The target was the Jg15713 protein from Ditrysia, possibly a single domain of it: MESDAVETKQVADLAAISVQSRLLPFWRQVPRAWFVQFEAVVDPLKTSDDQKFRYVLQKLEPSDLQHVTDLLYDTPATDKYATIKRRPIKGGV

The starting binder was a nanobody: DVQLQASGGGSVQAGGSLRLSCVASQNISDLIFMGWYRQVPGSQRERVALIVFDKPLYAGSVEGRFTISRDNAKNSIYLQMNNLKPEDSAVYYCRAYLSPDYWGQGTQVTVSS

The predicted pose of the binder on its target:
């Protein structure tokens, strides 16, 4: 429906402001729980694959980003979020 | 399409410094990450540094000597290269990293011993 396309764009603009304020820094000690709360924020807003990937990257610390550098240098064309979610991003030790 | 213009290369003596700049033709301030790579003739391009929003990552061979930074107001990223060594001699490329990738024209860095 044509109204869905316009409404989706307007919701996406408002969602970007709202998502950044609601997202917490990555929980390297309990990454599964962090992704549960992340999805609770982004999935109701129909956040795109690319945008979810970018939000995850924004919440990772440099030490966590080092665990996914190959994915950053060679990012898949599709399923970016599922791919980074599956990576073993482990905190210290 | 994003167009990237790399500059700031040149010749320096070992121990010297250079600052590379990469200016993008479009706004890249949000959710896009960028990086620097280098290539010596006859070799594959190797990663040098990556910046994800405000968070830098470095190859081990340059950590502590190179600093990547971003200036969103100027739509640019930079690579400050200190304590340069002859093995740092290469063509340096900037990249705005998505699929497909966007590459700048290279800028030559030559470090004499």
């Amino acid at each position: 429906m044509e109204s869905d396309a316009v409404e989706t764009k307007q919701v996406a603009d408002l969602a970007a402001i709202s998502v950044q304020s609601r997202l917490l820094p990555f929980w390297r000690q309990v990454p599964r729980a962090w992704f549960v709360q992340f999805e609770a924020v982004v999935d109701p807003l129909k956040t795109s694959d690319d945008q979810k990937f970018r939000y995850v990257l924004q919440k990772l610390e440099p030490s966590d980003l080092q665990h996914v550098t190959d994915l950053l240098y060679d990012t898949p064309a599709t399923d970016k979020y599922a791919t980074i979610k599956r990576r073993p991003i482990k905190g210290g030790v | 399409d994003v167009q990237l213009q790399a500059s700031g290369g040149g010749s320096v003596q070992a121990g010297g410094s250079l600052r590379l700049s990469c200016v993008a033709s479009q706004n890249i301030s949000d959710l896009i990450f960028m990086g620097w790579y280098r290539q010596v003739p006859g070799s594959q391009r190797e990663r040098v540094a990556l910046i994800v929003f405000d968070k830098p990552l470095y190859a081990g061979s340059v950590e502590g000597r190179f600093t990547i930074s971003r200036d969103n107001a100027k739509n640019s990223i930079y690579l400050q290269m200190n304590n340069l060594k002859p093995e740092d001699s290469a063509v340096y490329y900037c990249r705005a990293y998505l699929s497909p990738d966007y590459w700048g024209q290279g800028t030559q860095v030559t470090v004499s011993s």

The site was mostly helical, with a greasy surface formed by target Phe53, Leu57, Leu65, Leu72 and Tyr73, bordered by polar residues such as Arg54, Gln58, Asp74 and Thr75. Numbering runs sequentially along each chain, not by an antibody scheme, and all edits were to the binder. Every structure and outcome here was computed, and none was measured. Each step began from the incumbent, the best design so far, and was judged against it.

## Step 1

We begin with Phe33Leu/Tyr97Leu. Phe33, in CDR1, rested on target Leu57 and Leu72, and Tyr97, in CDR3, on target Thr75.

The model found this variant far more likely to bind, and it became the incumbent. Leu33 kept only target Leu72, Leu97 met target Tyr73, and binder Leu98 picked up target Thr75. Smaller aliphatic side chains may have let the loops settle better, though neither edit was tested alone.

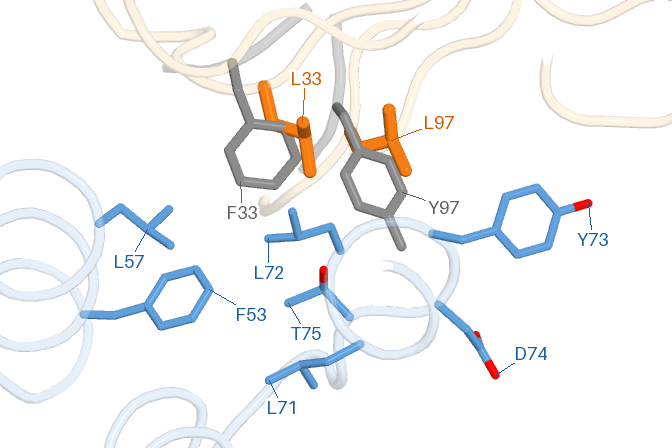
Phe33Leu/Tyr97Leu near target Leu72, Tyr73 and Thr75, with old side chains gray, new ones orange and target residues blue. In every panel, a dashed line is a polar contact in that particular model; a bond that most other predictions lack is treated as absent in the text.

## Step 2

Next came Ile32Val/Pro56Ile. Ile32, in CDR1, lay against target Arg54, while Pro56, in CDR2, grazed target Pro62.

Predicted binding was about as likely as before, so the incumbent stayed. Val32 still reached target Arg54, now joined by binder Phe53, and Ile56 found no lasting partner. Apparently little of value was gained or lost.

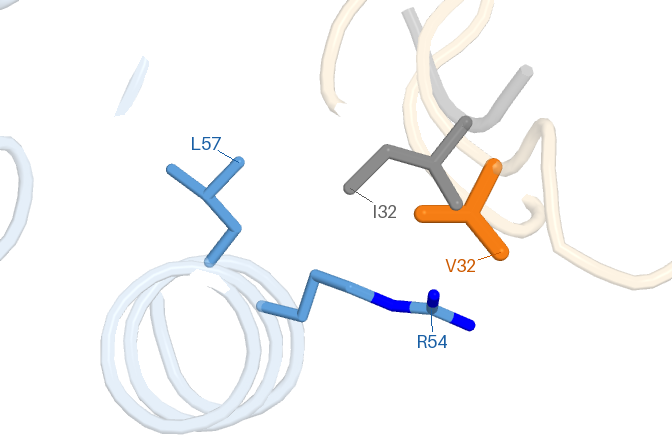
Ile32Val beside target Arg54 and Leu57.

## Step 3

This step tried Lys55His/Leu98Arg. Lys55, in CDR2, hydrogen-bonded to the backbone of target Leu57, Gln58 and Leu60 and lay along target Pro62 and Leu65. Leu98 touched target Phe53 and Thr75.

Binding became far less likely, by the model, which could not place the binder reliably. Histidine probably lacked lysine's reach to those backbone oxygens, and arginine put a charge beside a hydrophobic ring.

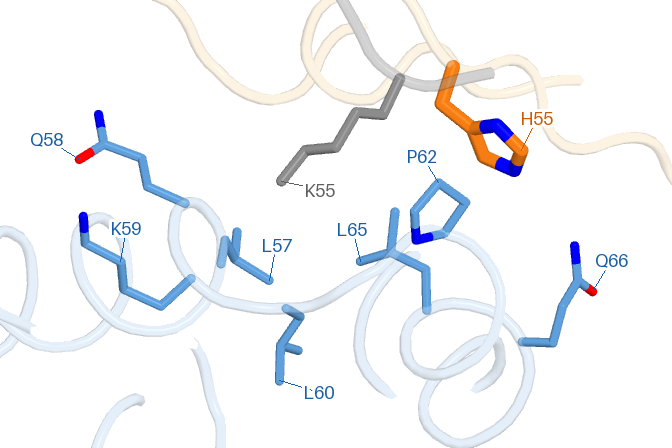
Lys55His near target Leu57, Gln58, Leu60 and Pro62.

## Step 4

Leu33Glu/Arg95Ser/Leu98Arg altered both leucines, which touched target Leu72, Phe53 and Thr75, along with CDR3's Arg95, a hydrogen-bond donor to the backbone of target Tyr73.

The model rated it far less likely to bind and gave no trustworthy complex. Two greasy contacts had become charged, and serine was probably too short to replace arginine.

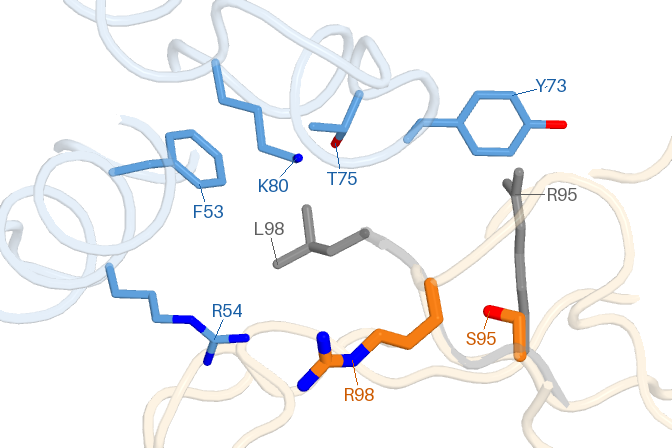
Arg95Ser and Leu98Arg, laid onto the incumbent's pose, near target Phe53, Tyr73 and Thr75.

## Step 5

Now consider Leu33Tyr/Phe53Thr/Leu97Trp. Leu33 met target Leu72, CDR2's Phe53 covered target Leu57 and Gln58, and Leu97 met target Tyr73.

This design was far less likely to bind, by the model. Tyr33 spread over target Phe53, Leu57, Leu72 and Thr75, hydrogen-bonding to the last, and Trp97 kept target Tyr73. But Thr53 only brushed target Gln58, and binder Leu98 left target Thr75. The added contacts apparently could not offset the lost packing.

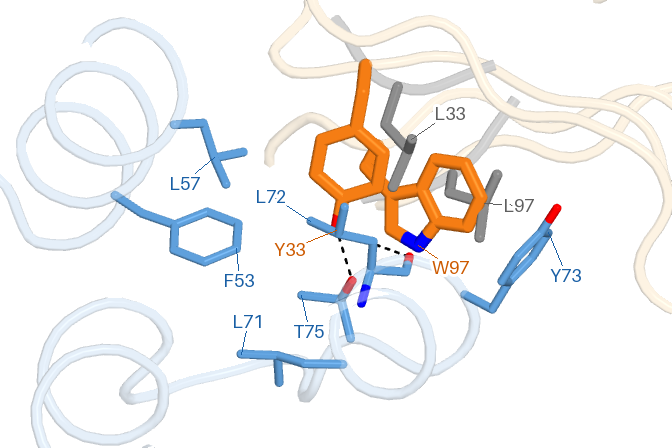
Leu33Tyr and Leu97Trp among target Phe53, Leu57, Leu72, Tyr73 and Thr75.

## Step 6

Leu97Asp/Leu98Phe replaced the CDR3 pair that rested on target Tyr73, Phe53 and Thr75.

The model judged binding less likely. Both new residues merely skimmed target Arg54, suggesting that the loop had lost its seat. Framework Arg47 gained contact with target Asp70 and a salt bridge to target Asp74, which was not enough.

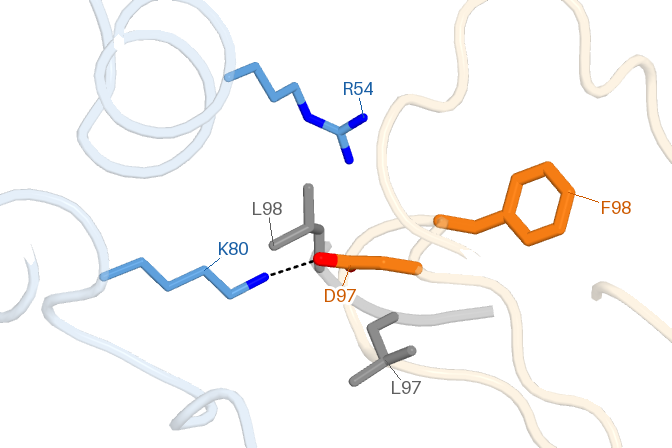
Leu97Asp/Leu98Phe near target Arg54 and Lys80, with the incumbent laid onto the new pose.

## Step 7

The edits here were Asp30Glu/Leu57Pro/Ser99Thr. Asp30, in CDR1, made a backbone hydrogen bond with target Arg54. Binder Leu57, in CDR2, sat on target Pro62 and Leu65, and Ser99, in CDR3, had no steady partner.

Far less likely to bind was the model's verdict, with the placement uncertain. Two edits were conservative, so suspicion fell on proline, which shortens the side chain and constrains the backbone.

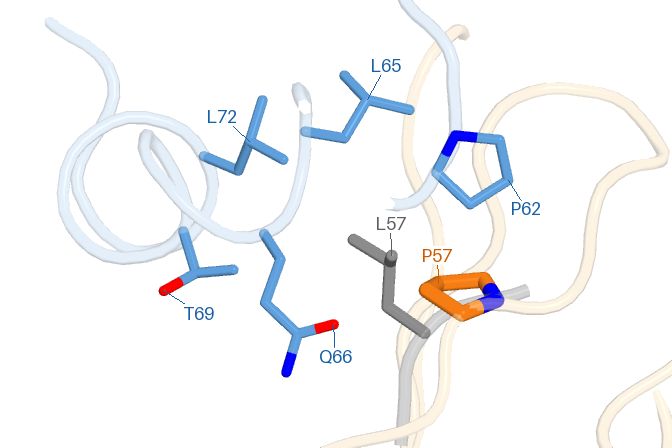
Leu57Pro, laid onto the incumbent's pose, near target Pro62 and Leu65.

## Step 8

In Tyr58His/Arg95Glu/Leu97Tyr, CDR2's Tyr58 had only grazed target Gln66, while Arg95 and Leu97 both engaged target Tyr73.

The modelled likelihood of binding fell sharply, and no dependable pose emerged. Glutamate cannot donate arginine's hydrogen bond, and restoring Tyr97 may have undone part of the first gain.

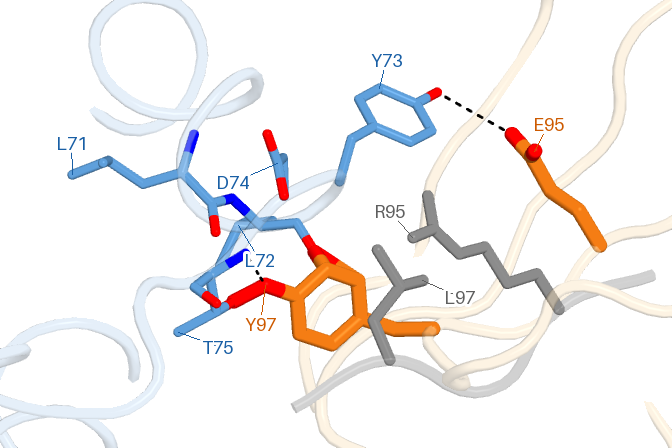
Arg95Glu and Leu97Tyr near target Leu72, Tyr73 and Thr75.

## Step 9

Lys55Tyr/Arg95Asp exchanged two basic residues that bonded to target backbone, one around Gln58 and the other at Tyr73.

By the model, the pair left the binder far less likely to bind, with no convincing pose. Backbone oxygens suit long, positively charged donors, and neither replacement was one.

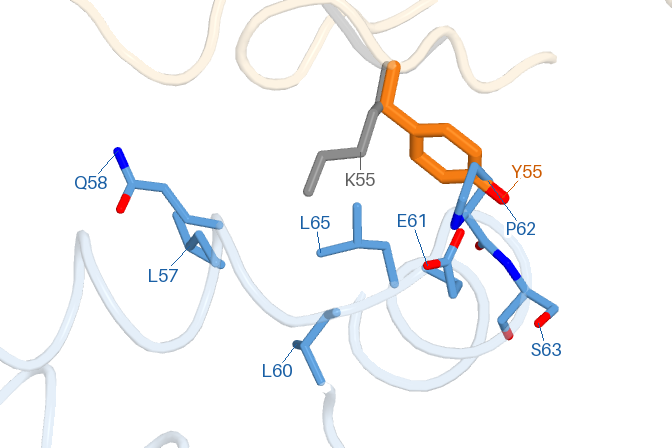
Lys55Tyr, laid onto the incumbent's pose, near target Gln58, Leu60 and Pro62.

## Step 10

With Phe53Ile/Arg95Tyr, the positions were the ring over target Leu57 and Gln58 and the donor to target Tyr73.

The variant came out far less likely to bind, and the model could not settle its position. Isoleucine may lack the ring's broad face, and a tyrosine hydroxyl may be a poor substitute for arginine's charged tip.

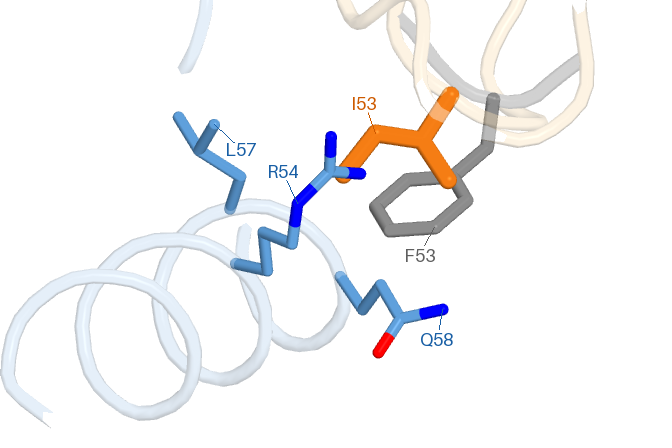
Phe53Ile beside target Arg54, Leu57 and Gln58.

## Step 11

Then came Ile32Val/Val52Gly/Leu57Arg. Ile32 touched target Arg54, CDR2's Val52 touched target Leu57 and Leu65, and binder Leu57 touched target Pro62 and Leu65.

The model made binding far less likely and offered no firm arrangement. Since Val32 had seemed harmless earlier, the likelier cause was stripping the hydrophobic cover from target Leu65.

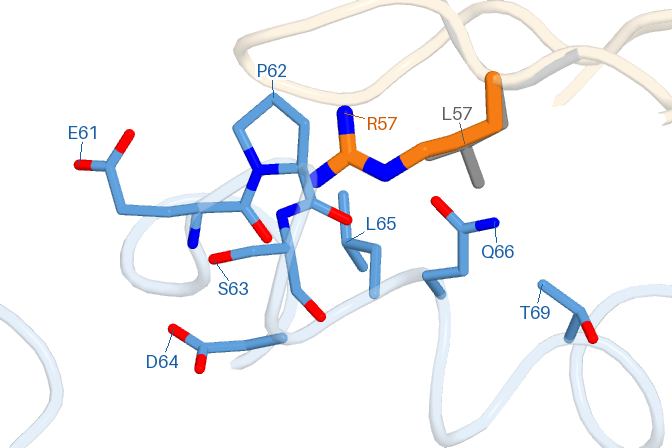
Leu57Arg, laid onto the incumbent's pose, near target Pro62, Leu65 and Gln66.

## Step 12

Leu33Asn/Leu57Gln/Leu98Val changed three leucines, the first on target Leu72, the second on Pro62 and Leu65, and the third on Phe53 and Thr75.

Again the design was far less likely to bind, by the model, and its pose was unresolved. Amides plausibly suited these greasy partners poorly, and valine offered less reach.

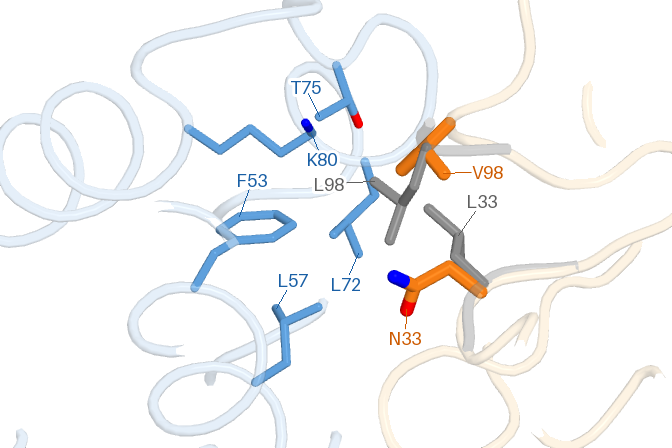
Leu33Asn and Leu98Val, laid onto the incumbent's pose, near target Phe53, Leu72 and Thr75.

## Step 13

Arg95Tyr/Leu97Val concerned two neighbors of target Tyr73, one bonding to its backbone and one packing against it.

The model scored binding as far less likely, without a credible complex. Weakening both holds on one target residue may have unmoored CDR3.

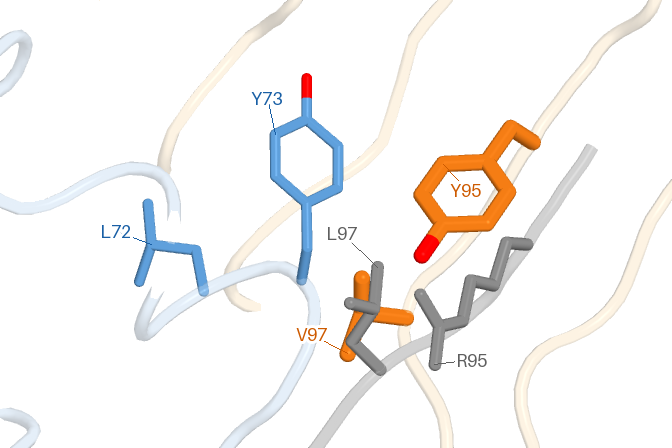
Arg95Tyr/Leu97Val beside target Leu72 and Tyr73.

## Step 14

In Leu57Ile/Arg95Glu/Ser99Asp, binder Leu57 had covered target Pro62 and Leu65, Arg95 had bonded to target Tyr73, and Ser99 had been free.

Predicted binding was far less likely, and the pose remained undefined. Isoleucine was a mild change, so losing arginine and adding acids near target Asp74 seemed the better explanation.

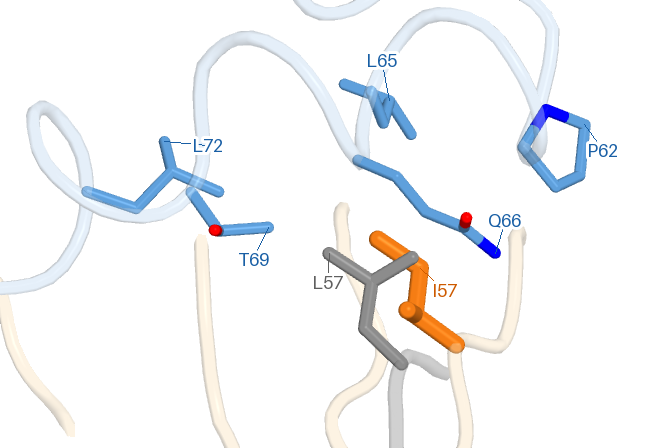
Leu57Ile near target Pro62, Leu65 and Thr69.

## Step 15

Asp30Phe/Leu33Val/Phe53Ile involved the backbone link to target Arg54 and the packing on target Leu72, Leu57 and Gln58.

The model considered it far less likely to bind and found no reliable fit. The smaller, branched side chains at 33 and 53 may have left gaps, though Phe30 could also have contributed.

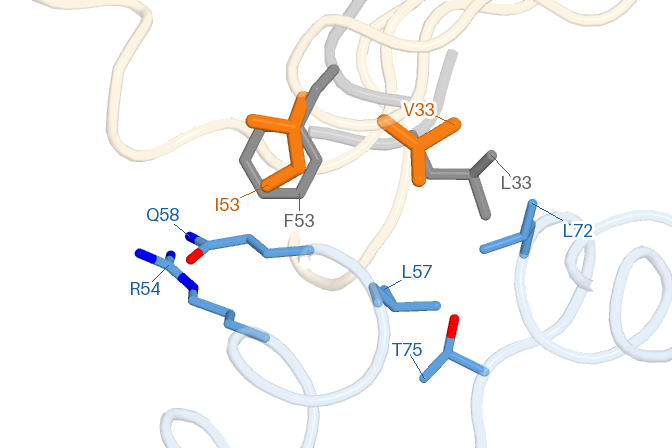
Leu33Val and Phe53Ile near target Leu57, Gln58 and Leu72.

## Step 16

This step combined Ile32Val/Pro100Arg/Asp101Thr. Ile32 leaned on target Arg54, and neither CDR3 residue had a steady partner.

By the model, this variant was far more likely to bind, and it became the incumbent. Val32 shifted to target Phe53, binder Phe53 gained target Arg54, and Arg47 engaged target Asp70 and formed a salt bridge with Asp74. Leu97 left target Tyr73 and Leu98 left target Thr75.

Arg100 and Thr101 still had no lasting contact, so the contacts did not clearly explain the gain. Given Val32's neutral showing in step 2, a reshaped or more positive CDR3 was plausible, but no edit was isolated.

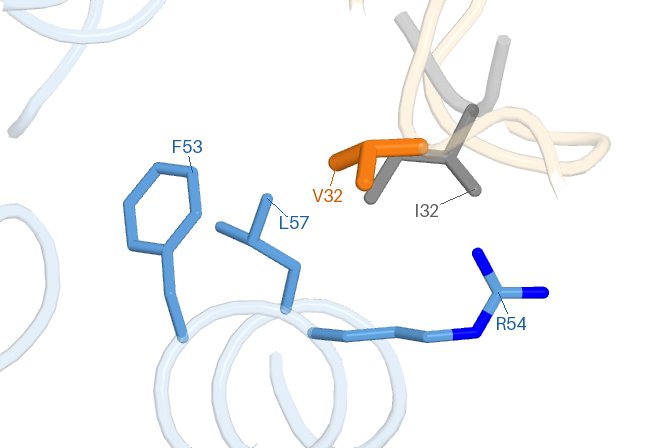
Ile32Val near target Phe53, Arg54 and Leu57.

## The resulting design

The overall best carried Ile32Val/Phe33Leu/Tyr97Leu/Pro100Arg/Asp101Thr: DVQLQASGGGSVQAGGSLRLSCVASQNISDLVLMGWYRQVPGSQRERVALIVFDKPLYAGSVEGRFTISRDNAKNSIYLQMNNLKPEDSAVYYCRALLSRTYWGQGTQVTVSS

The model placed it confidently and found it far more likely to bind than the starting nanobody.

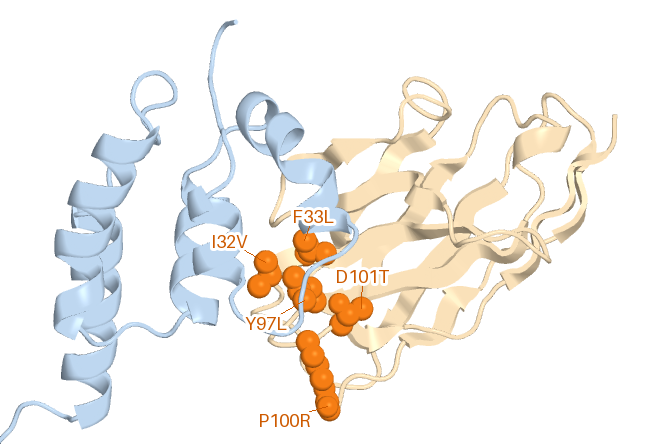
The whole final complex, with the target pale blue, the binder pale orange and side chains that differ from the start as orange spheres.

So what did this target want? The predictions favored hydrophobic cover: binder Leu33 and Leu50 on target Leu72, Val52 and Leu57 on target Leu65, an aromatic ring at 53 over target Leu57 and Gln58, and Leu97, which ended on target Thr75. Framework Tyr37 and Arg47 held target Tyr73, with Arg47 also pairing with target Asp74.

They also favored long, basic donors. Lys55 bonded to the backbone of target Leu57 and Leu60, and Arg95 to that of target Leu72 and Tyr73, as well as to Thr75. Every variant replacing either fared far worse, though always with other edits aboard.

With that same caveat, the predictions argued against polar or charged residues at binder 33, 57 and 98, against aromatic bulk at 33 and 97, and against shrinking 52 or 53.